# Side-chain substitutions in a nanobody against ribosomal protein L22

The target is 60S ribosomal protein L22 from Candidatus Bathyarchaeota.

Target sequence: MEITVDASELKDEGKEVIQGLADFMKEKTRAEVTNESNKVKVKGETITVTKKYLRVLVKKYLHKAELKEYYRVISGDEDTLKIKERKIEED

Starting nanobody, numbered sequentially rather than by an antibody scheme: QVQLVESGGGLVQAGGSLRLSCAASGIRFHRFVKAWYRQDPGKQRALVARISLSGSTKYDDSVKGRFTISRDNAKNTVHLQMNSLKPEDTAVYYCNADRTSQGLDYWGQGTQVTVSS

Predicted structure:
């Protein structure tokens, strides 16, 4: 089972933030995790690598990185989650 | 109405320091990538320093180790601490708040920094 987390919208935060997500997911899932072109791919056993579980992990990471106010997680196409920028409202 | 207002520029001798400040109104600054740019006569504005939403920083190679960008989200400000100034640092410095992905890109009026030898 392979699930992609599309972190393309985090690119302005820097490579280190996206790599931090990949490292966090590897730590928590113990799965094979790669980061290429701002896409974090998690590959492992179907019982462990699920969209539901990875969504929780991405949310936890965004909170830890103090980014949850600025980004949210949505479902993408088949086996994809997307980190999506929240709309900015002017004062 | 969105405004970015720079302050702290001026004339300083080489080796000296300046601290630039930028205060924002009409926007919540923490929601933007903030940056300082410089402009030399007849040239396009060039990035000097940048701070992301999470606080990650990036610097032009010519200023690394001498300049520090910092922010104060509660006061709606961003700063540039400029140490060990050189005559080559002479330029107009602009504050920038950017979320181009959402069609938002704001600029201050600029503040002159002049470094004499």

All structures and binding effects here are computed estimates that only experiments could confirm.

1. Following the substitution of leucine 53 to arginine, the complex is predicted to be far less stable. In the parent sequence, the best design so far, this CDR2 leucine lies against the target's Glu13, Tyr70 and Tyr71 and makes a backbone hydrogen bond to Glu13. The variant has no reliable docked position. A long, charged side chain probably fits poorly against the two aromatic rings, even with a glutamate nearby.

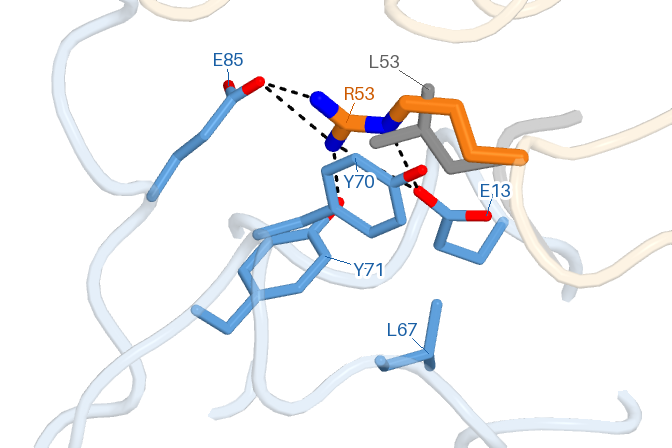
Leucine 53 to arginine, with the old side chain in gray, the new one in orange and target residues Glu13, Leu67, Tyr70, Tyr71 and Glu85 in blue. In every panel, a dashed line is a polar contact in that particular model; a bond that most other predictions lack is treated as absent in the text.

2. Against the target, the leucine 53 to asparagine variant is predicted to perform far worse than the parent sequence. It cannot be placed on the target with confidence. Asparagine is close to leucine in size but ends in a polar amide, which suggests that the target's tyrosines need a nonpolar partner.

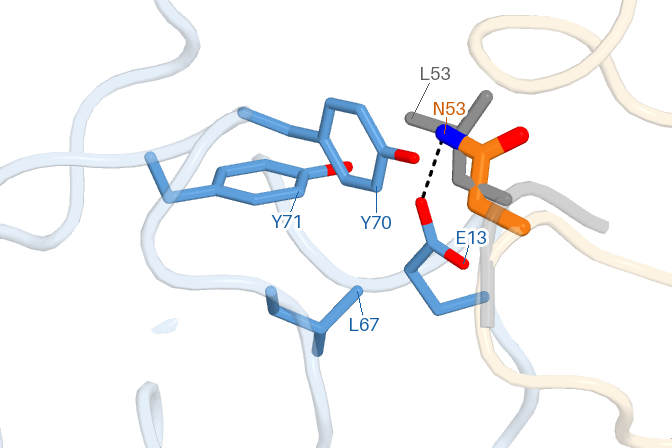
Leucine 53 to asparagine, beside target residues Glu13, Leu67, Tyr70 and Tyr71.

3. With leucine 53 to valine, predicted binding weakens sharply. No dependable binding geometry emerges, although valine is also hydrophobic. It is a carbon shorter and branches closer to the backbone, so it may fail to reach the target's Tyr70 and Tyr71. Leucine stays.

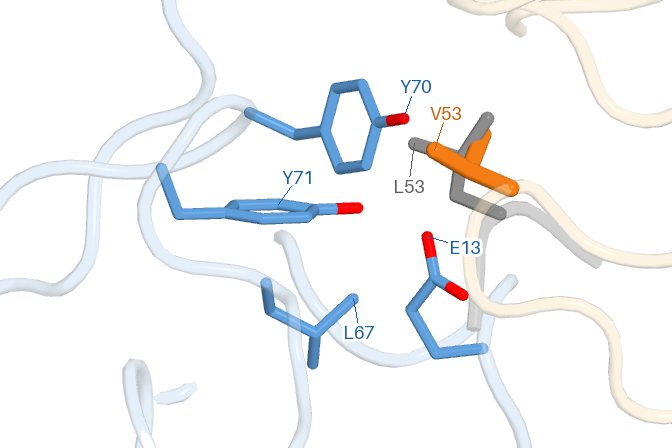
Leucine 53 to valine, beside target residues Glu13, Leu67, Tyr70 and Tyr71.

4. Leucine 104 to arginine is worth a look, because it is predicted to impair binding severely. In the parent sequence, this CDR3 leucine rests on the target's Ile88, whereas the variant's placement is uncertain. The likely cost is putting a charge where two hydrocarbon side chains met, and the substitution is dropped.

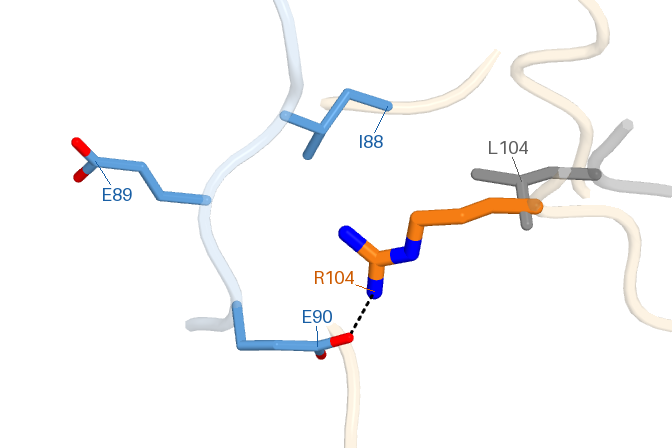
Leucine 104 to arginine, with target residues Ile88, Glu89 and Glu90.

5. Taken on its own, valine 33 to phenylalanine appears to favor binding in the model. The CDR1 valine only grazes the target's Asp12, while the larger ring lies against both Asp12 and Glu13, plausibly filling unused space. Even charged residues offer carbon atoms for such packing. Elsewhere, the binder's His30 gains a backbone hydrogen bond to target Tyr70, its Arg31 stops touching that tyrosine, and its Arg50 loses a hydrogen bond to the backbone of target Asp12. This variant becomes the parent sequence.

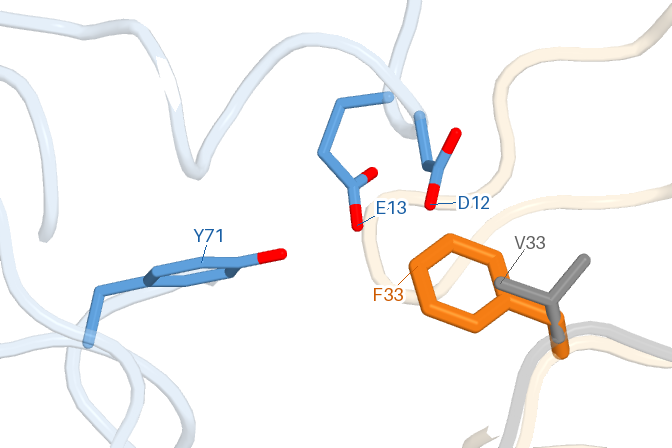
Valine 33 to phenylalanine, with target residues Asp12, Glu13 and Tyr71.

6. Leucine 53 to valine is tried again, now alongside Phe33. The predicted verdict is a large loss. Leucine still contacts the target's Glu13, Tyr70 and Tyr71 in the parent sequence, and valine again yields no trustworthy complex. The added packing at position 33 does not seem to make up for a shorter side chain here.

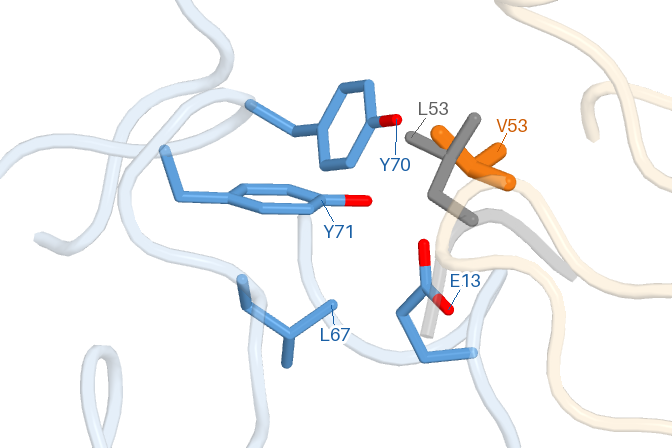
Leucine 53 to valine in the Phe33 background, with target residues Glu13, Leu67, Tyr70 and Tyr71.

7. Following arginine 31 to asparagine, the modelled complex is more stable. The CDR1 arginine touches the target's Ile88 and hydrogen-bonds to the backbone of its Glu89. Asparagine keeps only the Ile88 contact, and the binder's Leu53 stops packing against target Glu13. Since contacts are only lost, they do not explain the gain. Asn31 is carried forward with Phe33.

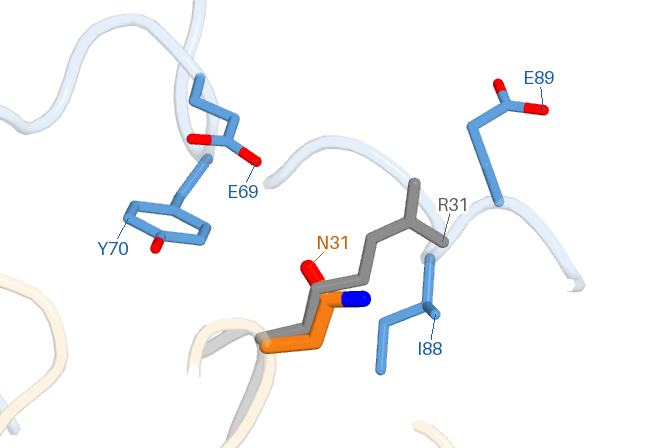
Arginine 31 to asparagine, with target residues Glu69, Tyr70, Ile88 and Glu89.

8. The leucine 53 to isoleucine variant is computed to perform far worse than the parent sequence. Isoleucine still meets the target's Tyr70, but loses the Tyr71 contact and the backbone hydrogen bond to Glu13. The binder's His30 also loses its hydrogen bond to target Glu69 and its backbone bond to Tyr70, and binder Gln102 no longer packs against target Glu85. Because the two residues are isomers, shape is the likely cause: branching next to the backbone may shift how the loop sits.

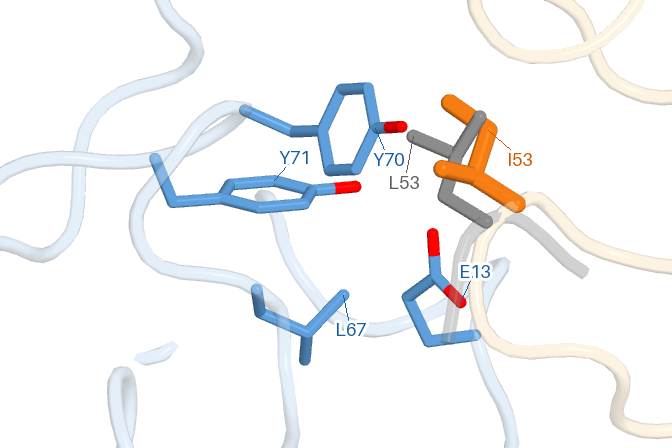
Leucine 53 to isoleucine, beside target residues Glu13, Leu67, Tyr70 and Tyr71.

9. With glutamine 102 to aspartate, binding is expected to weaken greatly. This CDR3 glutamine hydrogen-bonds to the target's Glu85 and to the backbone of Arg86 and Ile88, while lying along Glu85, Lys87 and Ile88. The variant finds no convincing position. Aspartate is shorter, lacks the amide's hydrogen-bond donor and would bring negative charge near Glu85, any of which could disrupt this network.

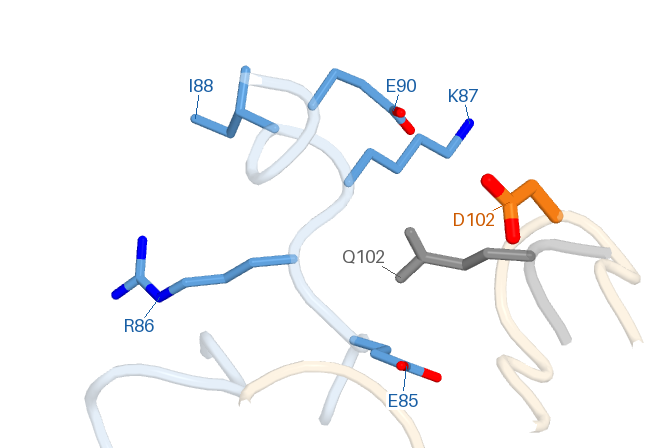
Glutamine 102 to aspartate, with target residues Glu85, Arg86, Lys87 and Ile88.

10. Serine 101 to glycine deserves attention, because it strongly impairs predicted binding. The CDR3 serine hydrogen-bonds to the target's Glu85, which glycine hardly reaches. The binder's Gln102 loses its own hydrogen bond to Glu85, and its His30 loses the bond to target Glu69 and the backbone bond to Tyr70. Removing the hydroxyl while adding flexibility may loosen the interface well beyond this residue.

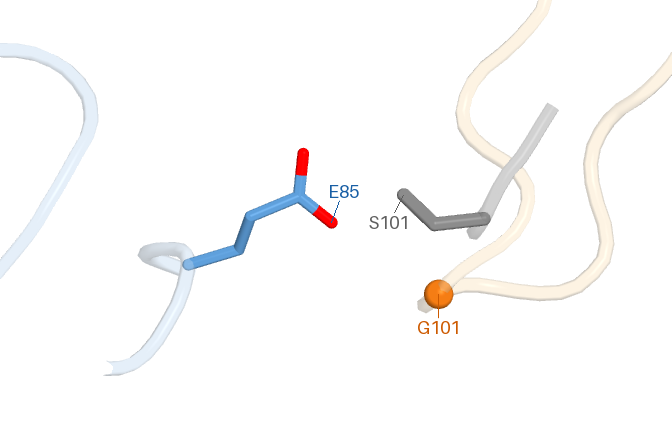
Serine 101 to glycine, with target residue Glu85.

11. By itself, arginine 99 to tyrosine appears to disfavor binding heavily in the model. The CDR3 arginine forms a salt bridge with the target's Glu85 and leans on Ile88, while the variant cannot be docked reliably. Tyrosine offers bulk but no positive charge, so the missing ion pair is a reasonable explanation. The parent sequence keeps arginine.

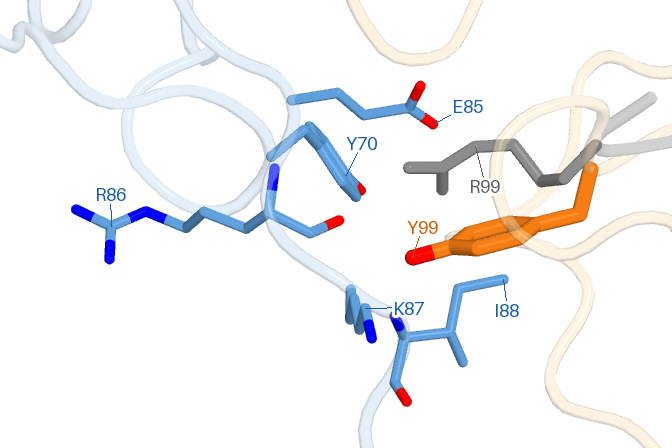
Arginine 99 to tyrosine, with the variant laid onto the earlier design's pose beside target residues Tyr70, Glu85, Arg86, Lys87 and Ile88.

12. For histidine 30 to arginine, the computed verdict is neutral. The CDR1 histidine's side chain hydrogen-bonds to the target's Glu69 and Tyr70. Arginine replaces these bonds with a salt bridge to Glu69 and preserves the backbone hydrogen bond to Tyr70. The exchange seems roughly even, and His30 stays.

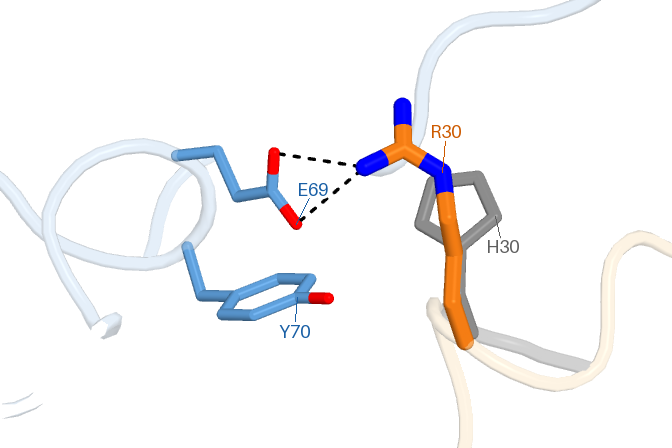
Histidine 30 to arginine, with target residues Glu69 and Tyr70.

13. Following glutamine 102 to arginine, the complex is predicted to be much less stable. Arginine still bonds to the backbone of the target's Arg86 and touches Lys87 and Ile88. It gives up both contacts with Glu85 and the hydrogen bond to the Ile88 backbone. With either charge faring badly here, the reach and bonding geometry of the neutral amide are probably what count.

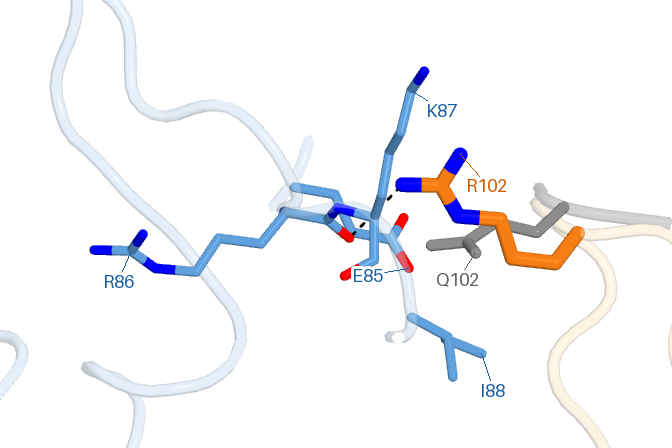
Glutamine 102 to arginine, with target residues Glu85, Arg86, Lys87 and Ile88.

14. The asparagine 31 to leucine variant is expected to perform on par with the parent sequence. Leucine extends the contact from the target's Ile88 to its Glu69 and Tyr70, and binder Arg50 gains a salt bridge with target Asp12. However, binder His30 loses both hydrogen bonds to Tyr70, and binder Gln102 loses its packing against target Glu85. These changes may cancel out, and Asn31 remains.

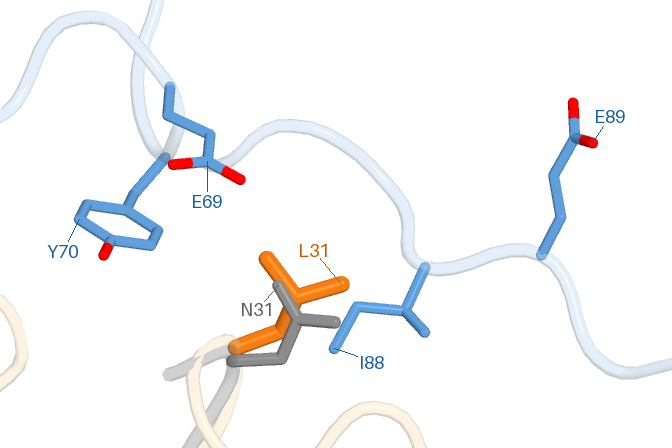
Asparagine 31 to leucine, with target residues Glu69, Tyr70, Ile88 and Glu89.

15. With phenylalanine 33 to methionine, modelled binding falls steeply. Methionine keeps the contact with the target's Asp12 but loses the one with Glu13, which the original valine also lacks. A broad, rigid ring apparently spans the two residues better than a short or flexible side chain, and Phe33 is retained.

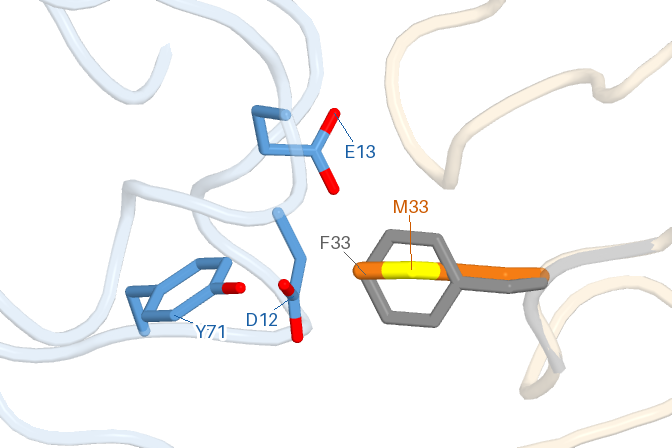
Phenylalanine 33 to methionine, with target residues Asp12, Glu13 and Tyr71.

16. Serine 52 to alanine is worth a look, because it improves predicted binding. The CDR2 serine both touches and hydrogen-bonds to the target's Glu13. Alanine keeps only the packing, while the binder's Ser56 gains a hydrogen bond to the Glu13 backbone. A hydroxyl must shed water to bond at an interface, so this one may have contributed little, and its removal may let the loop settle differently. Ala52 joins the parent sequence.

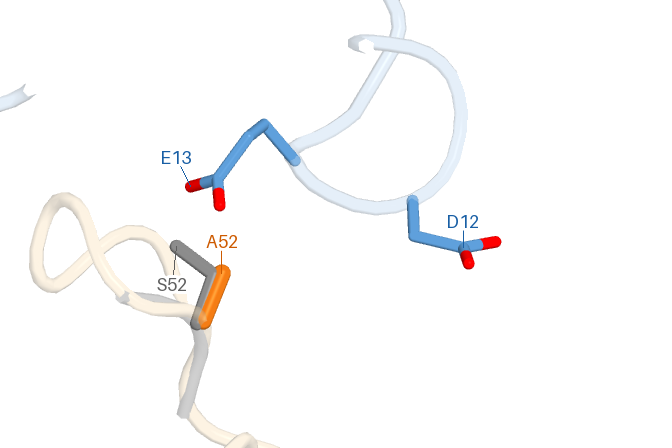
Serine 52 to alanine, with target residues Asp12 and Glu13.

17. Taken alone, serine 101 to arginine appears neutral for computed binding. In place of serine's hydrogen bond to the target's Glu85, arginine forms salt bridges with Asp12 and Glu85 and lies against Glu9 and Glu85. Binder Arg99 gains packing against Glu85, while binder Gln102 loses its packing against target Ile88. The cost of desolvating and ordering a long, charged side chain may offset the new ion pairs. Ser101 stays.

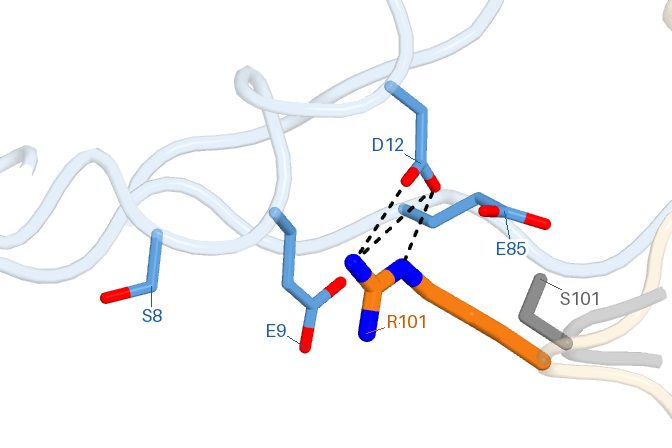
Serine 101 to arginine, with target residues Ser8, Glu9, Asp12 and Glu85.

18. For serine 101 to histidine, the predicted verdict is a loss. Histidine only brushes the target's Asp12 and Glu85 and does not replace serine's hydrogen bond, although binder Arg99 again gains packing against Glu85. Together with glycine and arginine, this suggests that position 101 needs a direct polar interaction with that glutamate.

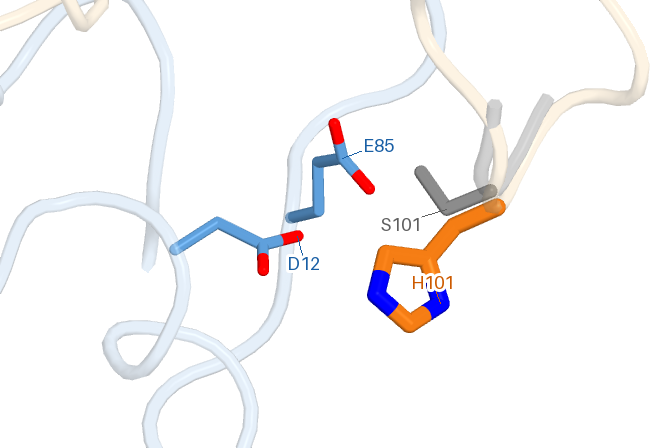
Serine 101 to histidine, with target residues Asp12 and Glu85.

19. Following phenylalanine 32 to tyrosine, the modelled complex is about equally stable. Either ring at this CDR1 position rests on the target's Ile88, though binder Gln102 stops packing there in the variant. The added hydroxyl finds no bonding partner on the target, so the shared ring probably does the work. Phe32 is kept.

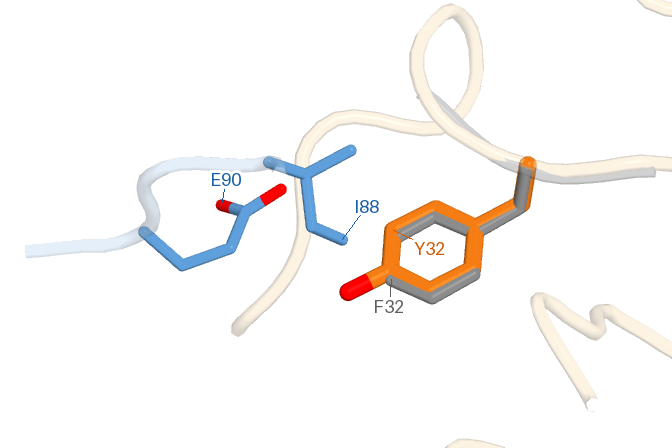
Phenylalanine 32 to tyrosine, with target residues Ile88 and Glu90.

The best design overall combines valine 33 to phenylalanine, arginine 31 to asparagine and serine 52 to alanine. It is predicted to bind far better than the starting nanobody, and its interface is modelled with confidence.

Final sequence: QVQLVESGGGLVQAGGSLRLSCAASGIRFHNFFKAWYRQDPGKQRALVARIALSGSTKYDDSVKGRFTISRDNAKNTVHLQMNSLKPEDTAVYYCNADRTSQGLDYWGQGTQVTVSS

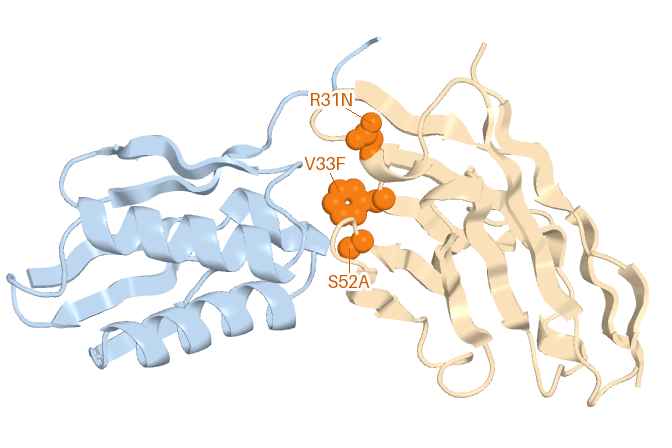
The whole final complex, with the target in pale blue, the binder in pale orange and the side chains that differ from the start as orange spheres.

The predictions favor a binder that engages the target around Asp12 and Glu13, from Leu67 to Tyr71, and from Glu85 to Ile88. Against Asp12 and Glu13, they favor an aromatic ring at binder position 33 and a small nonpolar residue at 52, with Ser54 and Ser56 supplying hydrogen bonds. Against the target's tyrosines, they favor leucine at 53 over every alternative tried, and histidine or arginine serves at 30. Along Glu85 to Ile88, they favor arginine at 99, a side chain at 101 that bonds to the glutamate, glutamine at 102, and leucine over arginine at 104. Position 31 accepts asparagine or leucine, and 32 accepts phenylalanine or tyrosine.

The predictions argue against reshaping the binder's Leu53, placing a charge at 102, replacing the ring at 33, or breaking the bonds to target Glu85. They also caution against adding arginine simply because acidic target residues lie nearby, since no such substitution tried here improves predicted binding.